# Side-chain substitutions in a minibinder for an Aphanomyces peptidylprolyl isomerase

Target, an Aphanomyces peptidylprolyl isomerase or one domain of it: MSERMAAAKDESFVAVKVQLAARWKDMGNASFKAKEFRRAMAHYEQGLRLLEVPPSCTYSPDELASVGPVAATLHVNIAACLLNGATFQNRACVDHCTKAIQYDPLNVKARYRRSQAYMKDKEFTLAKQDLADALRMDPSNGTLRACIVILVVNTL

Starting design, a 68-residue minibinder: MSKRVRKIAIKFLIKQFKRIQKNFEKKEAKFTDTKEGKKARKEFRKREKKKEKKDKKKLPKDVQKEMR

In silico complex, binder last:
């Protein structure tokens, strides 16, 4: 394993990366609350860049347990920025939600936001599938139930 | 990996973080101070307030929490 790969996998080094990525997330959230979605997205993207590893390297399962939650949240937050009018890039939104699901397969927010992007593209079958999957994971979620009912009624 | 190498790598990572953060703050100040930047921010705020009013009535509490 190269020196850079060994350094990238060091337990203390990964923990610092996660902490700094969380700081980028917090700064992005401040911009998001101010409705500065382009600025928020730029901060979230810096957090993701910090968590990148070389193409020949992957996080171990233990490292993914540490990295995954913050990486998934950064992707979901970028998707929210794209949906709220920072730019019209529904494919980018879908891609970020998909990556969030790869980091956190049970991420209900990622499936919900991907369904919103699918609805904007008039991909109603894919939107319904994402909402159904999200509801299966969180059956008592009133937001998901309302969204899927509205979508079904309005697309008959 | 030695403790010394780990400590150096961590310090370098933090130094890079602070440098990038400072550049973000510098670019934001520069853009915000321009006539175009001030105009763009004002227009963006107007659109967001209008959108926020519409969305607030339509959104369940759970969705509003996700927006943070």
């Amino acid at each position: 394993m190269s020196e850079r790969m060994a350094a990238a996998k060091d337990e203390s080094f990964v923990a610092v990366k996660v902490q700094l990525a969380a700081r980028w997330k917090d700064m992005g959230n401040a911009s998001f609350k101010a409705k500065e979605f382009r600025r928020a997205m730029a901060h979230y993207e810096q957090g993701l860049r910090l968590l990148e590893v070389p193409p020949s390297c992957t996080y171990s399962p233990d490292e993914l347990a540490s990295v995954g939650p913050v990486a998934a949240t950064l992707h979901v937050n970028i998707a929210a920025c794209l949906l709220n009018g920072a730019t019209f890039q529904n494919r980018a939104c879908v891609d970020h939600c998909t990556k969030a699901i790869q980091y956190d397969p049970l991420n209900v927010k990622a499936r919900y936001r991907r369904s919103q992007a699918y609805m904007k593209d008039k991909e109603f079958t894919l939107a319904k599938q994402d909402l159904a999957d999200a509801l299966r994971m969180d059956p008592s979620n009133g937001t998901l139930r309302a969204c899927i009912v509205i979508l079904v009624v309005n697309t008959l | 990996m030695s403790k010394r190498v780990r400590k150096i790598a961590i310090k370098f990572l933090i130094k890079q973080f602070k440098r990038i953060q400072k550049n973000f703050e510098k670019k934001e100040a520069k853009f915000t101070d321009t006539k175009e930047g001030k105009k763009a921010r004002k227009e963006f705020r107007k659109r967001e307030k209008k959108k926020e009013k519409k969305d607030k009535k339509k959104l369940p509490k759970d969705v509003q929490k996700e927006m943070r």

The site was largely helical, combining the target's nonpolar F13, V16, L20, W24, M27 and L50 with its charged D10, R38, R39, E45 and R49. The binder initially met it mainly through helix 1. All structures and outcomes described here were computed, and none was measured. Below, target residues are marked as such, and all others belong to the binder.

## Q21->I

Q21->I lowered predicted affinity. In helix 1, glutamine had rested against target M27. The branched, nonpolar isoleucine left the variant without a reliable placement, so its contacts could not be assessed.

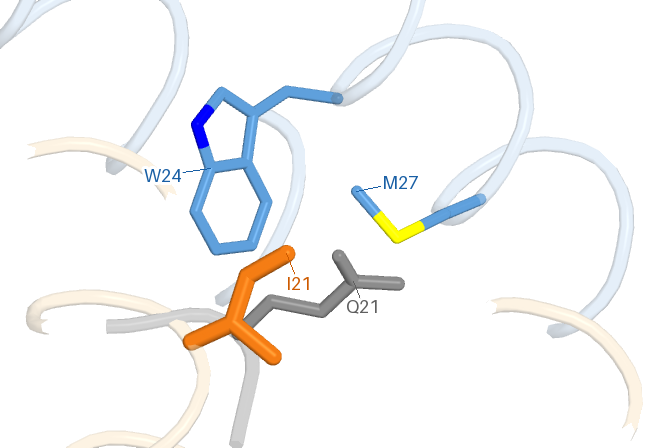
Q21->I near target W24 and M27, with the old side chain gray, the new one orange and target residues blue. In every panel, a dashed line is a polar contact in that particular model; a bond that most other predictions lack is treated as absent in the text.

## R6->K and A9->L

The modelled interaction weakened with R6->K and A9->L. On helix 1, R6 had formed a salt bridge with target D10, while A9 touched target F13. No dependable complex emerged; altered charge geometry or crowding by leucine could have been responsible.

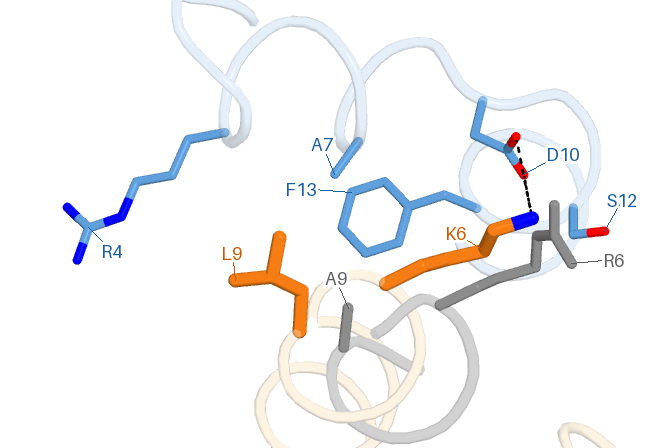
R6->K and A9->L beside target D10, S12 and F13.

## F17->K and M67->Q

F17->K with M67->Q was expected to hurt, and the starting design was again retained. F17 had lain against target L20, R23, W24 and M27, whereas M67 in helix 3 had no stable partner. The variant's position was uncertain, but lysine may have been unwelcome near target R23 and R49.

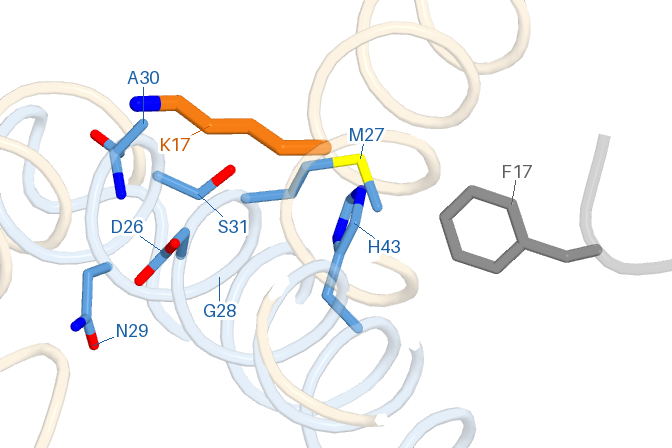
F17->K overlaid on the earlier pose, near target M27 and H43.

## F31->M

Predicted affinity rose sharply with F31->M, which became the working design. This loop position went from grazing target R39 to grazing target R38, and the binder adopted a different pose. Such marginal contacts did not explain the gain; flexible methionine perhaps allowed a better overall fit.

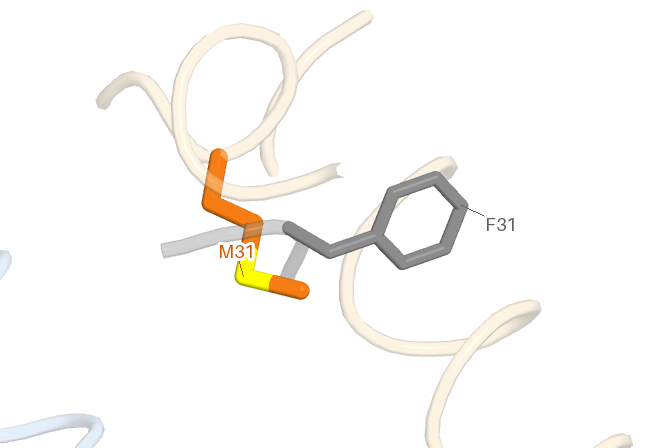
F31->M, with the old binder overlaid on the new pose and no target residue close enough to show.

## F17->D and K49->S

F17->D and K49->S strengthened the modelled interaction, and both were carried forward. Aspartate gave up the ring's contacts with target R23 and M27, but stayed against target L20, hydrogen-bonded to target W24 and formed a salt bridge with target R49. Position 49, in helix 2, lost only a faint contact, while R41 gained a salt bridge to target E45. The aspartate's polar partners offered a plausible explanation, although it was not tested alone.

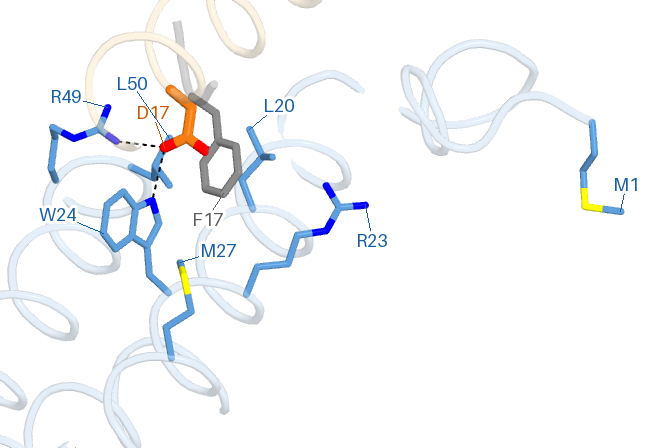
F17->D among target L20, W24 and R49.

## E28->D and R68->K

By the model, E28->D with R68->K was much less likely to bind. The shorter acid in helix 1 added a salt bridge to target R39. However, the terminal lysine lost arginine's contact with target V53, its hydrogen bond to the target T58 backbone and its salt bridge to target E63. The pose shifted and R41 parted from target E45, losses that apparently outweighed the new bonds.

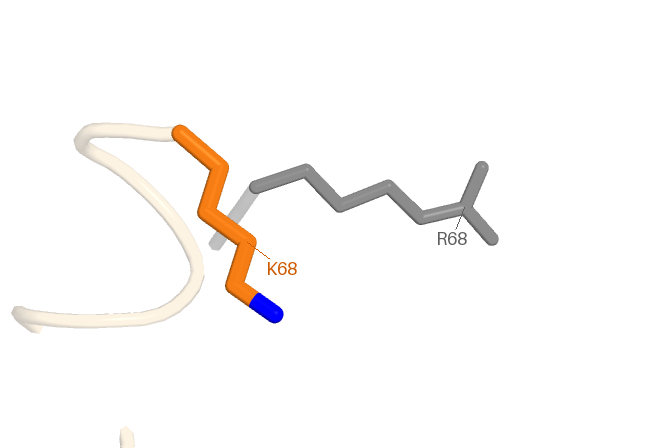
R68->K, with the old binder overlaid on the new pose and no target residue near enough to draw.

## I14->K and F24->L

I14->K and F24->L, both in helix 1, raised predicted affinity and entered the working design. Lysine preserved the contact with target V16. Leucine remained against target W24, A42 and H43 but released target Q46, which I20 now reached, and R41 gained target M41. The smaller residue may have let its neighbours settle closer, though neither substitution was isolated.

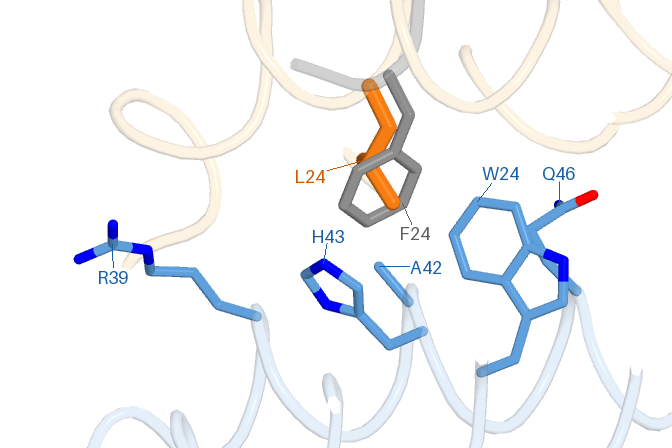
F24->L beside target W24, A42, H43 and Q46.

## K65->R and E66->M

K65->R with E66->M left predicted affinity essentially unchanged and was not adopted. Neither helix 3 position had engaged the target consistently. M66 reached target F13 as M1 lost it, suggesting an even exchange of nonpolar contacts.

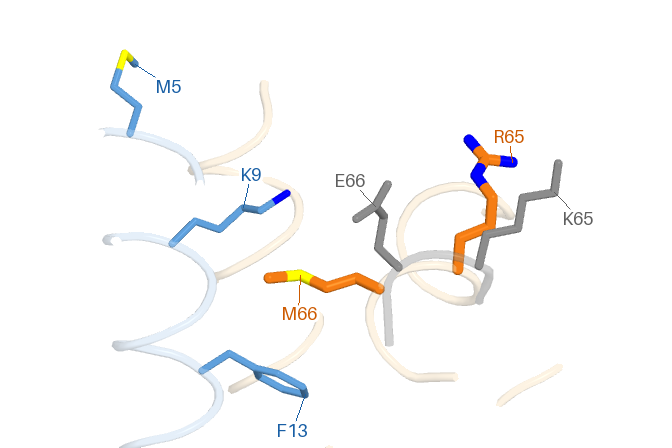
K65->R and E66->M, with target M5, K9 and F13.

## D33->R and F44->L

A far weaker binder was expected from D33->R and F44->L. Loop residue D33 had touched target A86, and F44 in helix 2 had only brushed target Q46. The variant could not be placed reliably. Charge reversal near target R38 and R39 was one possible cause, and loss of aromatic bulk within the binder another.

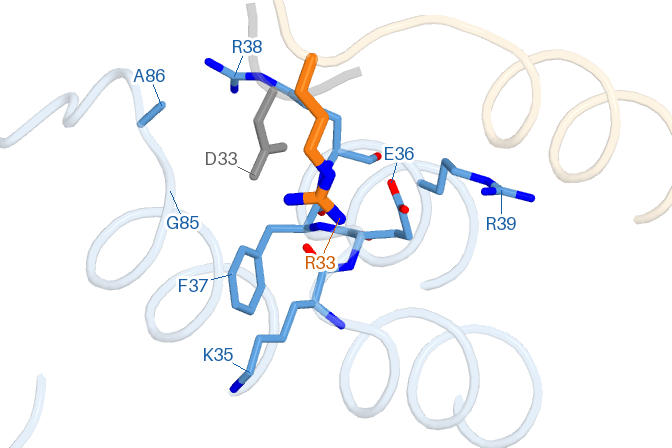
D33->R overlaid on the earlier pose, near target R38, R39 and A86.

## I20->T and L24->F

The modelled interaction became weaker with I20->T and L24->F. Isoleucine had spanned target W24, Q46 and R49, but the smaller, polar threonine reached only the tryptophan. Phenylalanine regained target Q46, while D17 lost its salt bridge to target R49. These neighbouring helix 1 positions thus seemed to work as a unit.

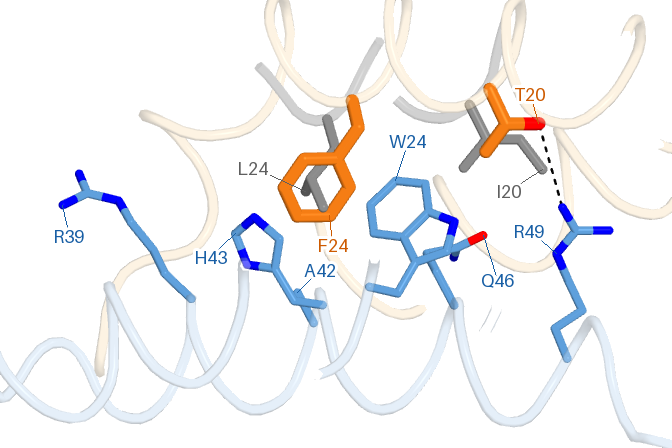
I20->T and L24->F near target W24, H43, Q46 and R49.

## Q21->S and T34->V

Predicted affinity fell steeply with Q21->S and T34->V. Glutamine had touched both target W24 and M27; serine kept only the former, and I20 lost that tryptophan. Valine in the loop made firmer contact with target R38, which apparently could not offset the thinner packing along helix 1.

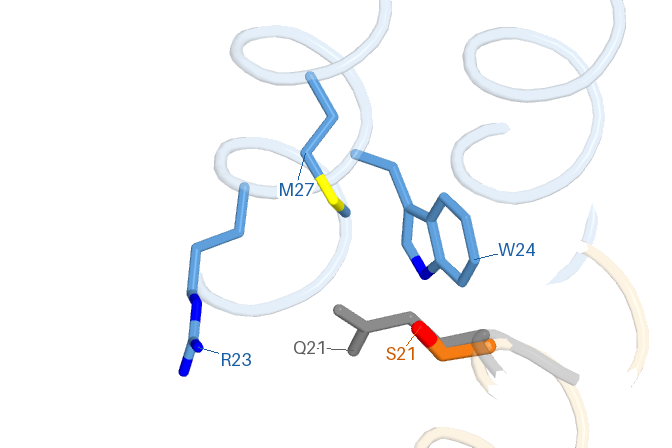
Q21->S beside target R23, W24 and M27.

## L13->I and M31->F

L13->I with M31->F was expected to hurt considerably, and gave no trustworthy pose. In helix 1, L13 had nestled among target F13, K17, L20 and L50, where isoleucine's branching might fit poorly. Yet the second substitution reversed an earlier large gain and could alone have accounted for the decline.

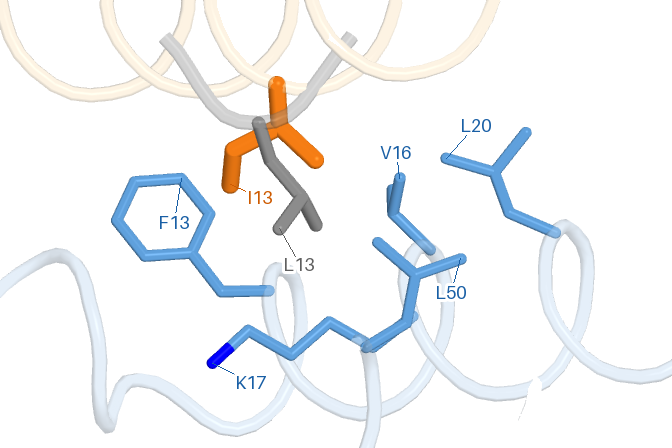
L13->I among target F13, V16, K17, L20 and L50.

## R41->K

R41->K reduced predicted affinity. From helix 2, arginine had lain along target M41, A42 and E45, despite the nearby like charge of target R38. Lysine kept the salt bridge to target E45 but lost the packing, and both D17 and I20 lost target R49. Charge alone therefore appeared insufficient.

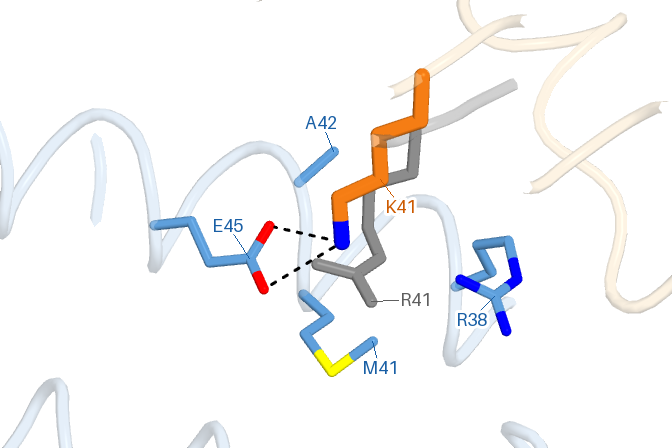
R41->K with target R38, M41, A42 and E45.

## A29->D and R41->M

A29->D and R41->M made binding less likely, by the model. At the end of helix 1, aspartate lost alanine's slight contact with target R39. Methionine could not pair with target E45 and merely skimmed target A42, while the bridge from D17 to target R49 disappeared. Nonpolar length seemed a poor replacement for arginine.

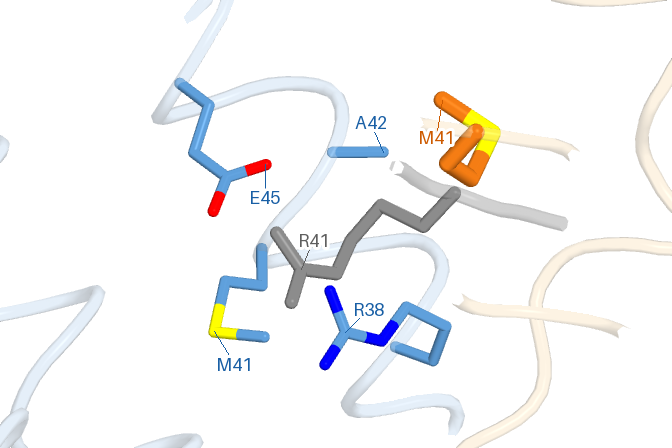
R41->M facing target R38, M41, A42 and E45.

## E66->M

E66->M alone made no appreciable difference to the modelled interaction and was set aside. The previously unengaged position again took over target F13 from M1, supporting the idea of an exchange without net benefit.

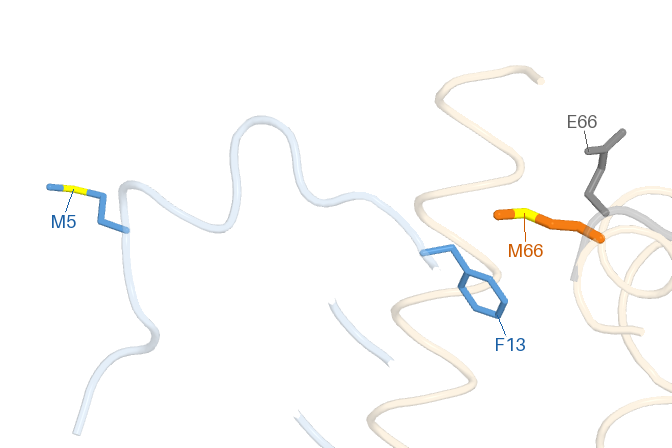
E66->M near target M5 and F13.

## D17->N and K38->E

The modelled interaction weakened greatly with D17->N and K38->E, and the binder had no credible placement. Asparagine removed the charge that had paired with target R49. Glutamate reversed the charge of a helix 2 residue lying against target R38. Since that reversal looked electrostatically favorable, the lost salt bridge was the likelier cause, though this remained an inference.

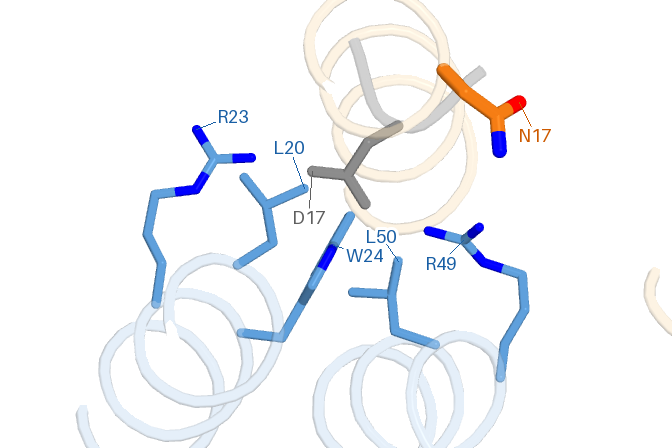
D17->N overlaid on the earlier pose, near target L20, W24 and R49.

## M1->K and R41->Y

M1->K with R41->Y was expected to be a weaker binder. The N-terminal lysine abandoned target F13. Tyrosine hydrogen-bonded to target E45 and Q46 and touched target A42, but lacked the salt bridge and missed target M41. I20 also lost target R49, so the new hydrogen bonds may have been inadequate compensation.

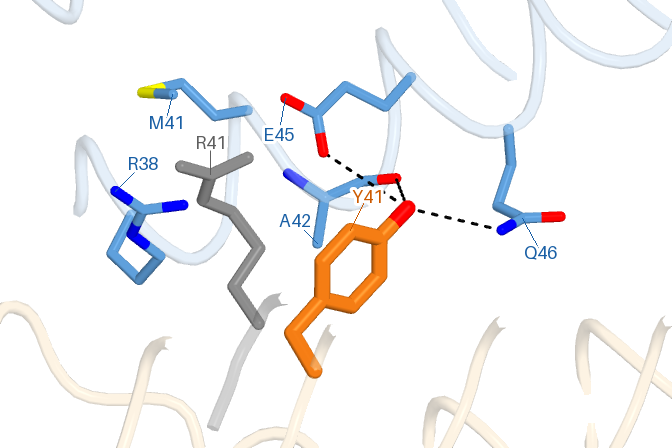
R41->Y near target M41, A42, E45 and Q46.

## M1->L and R41->H

Predicted affinity held roughly level with M1->L and R41->H, and the working design stood. Leucine also lost target F13, suggesting that this terminal contact was dispensable. Histidine hydrogen-bonded to target R38 and E45 while retaining target M41 and A42. Of the replacements at position 41, only histidine combined that packing with a polar bond, which may explain why it was tolerated.

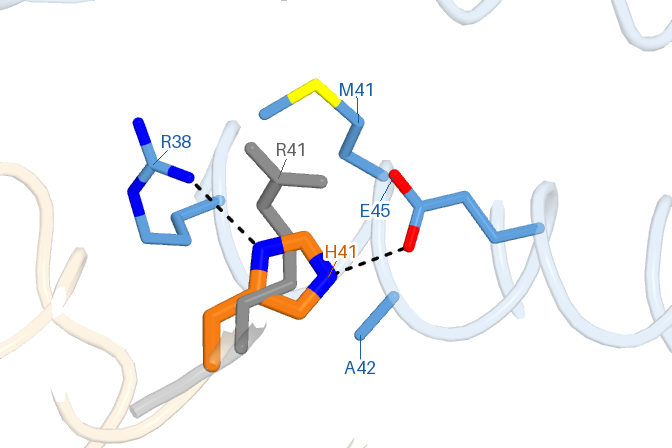
R41->H among target R38, M41, A42 and E45.

## The final design and what the target favors

The best design carried I14->K, F17->D, F24->L, F31->M and K49->S. It had a confidently modelled interface and was expected to be a much stronger binder than the starting design.

Final sequence: MSKRVRKIAIKFLKKQDKRIQKNLEKKEAKMTDTKEGKKARKEFRKRESKKEKKDKKKLPKDVQKEMR

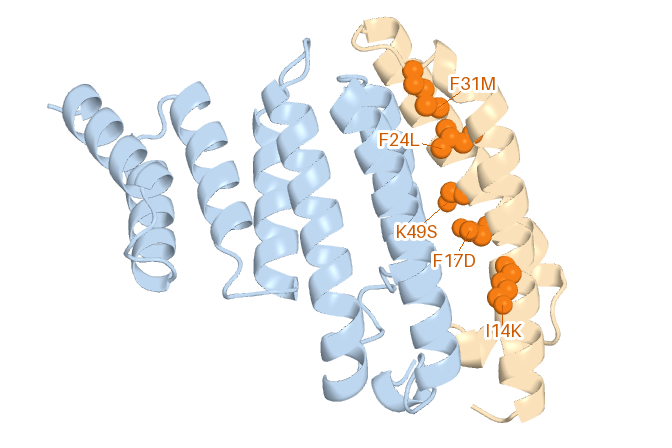
The final complex, with the target pale blue, the binder pale orange and side chains differing from the start as orange spheres.

The predictions favor a helix 1 that covers the target's nonpolar patch, with A9, I10 and L13 around target F13, and I20, Q21 and L24 around target W24. Within that strip, they favor aspartate at position 17, bonded to target W24 and R49. Position 41 appears to need a side chain that both lies against target M41 and A42 and bonds to target E45, as arginine and histidine did. Methionine is preferred to phenylalanine at loop position 31, the only gain traced to a single substitution.

The predictions argue against isoleucine at position 21 and lysine at position 41. With less certainty, because the substitutions were paired, they also disfavor removing the negative charge at 17 or 33, shortening 20 or 21, and replacing R6 or R68 with lysine. Adding a peripheral contact to target F13 is expected to bring little when it merely displaces another.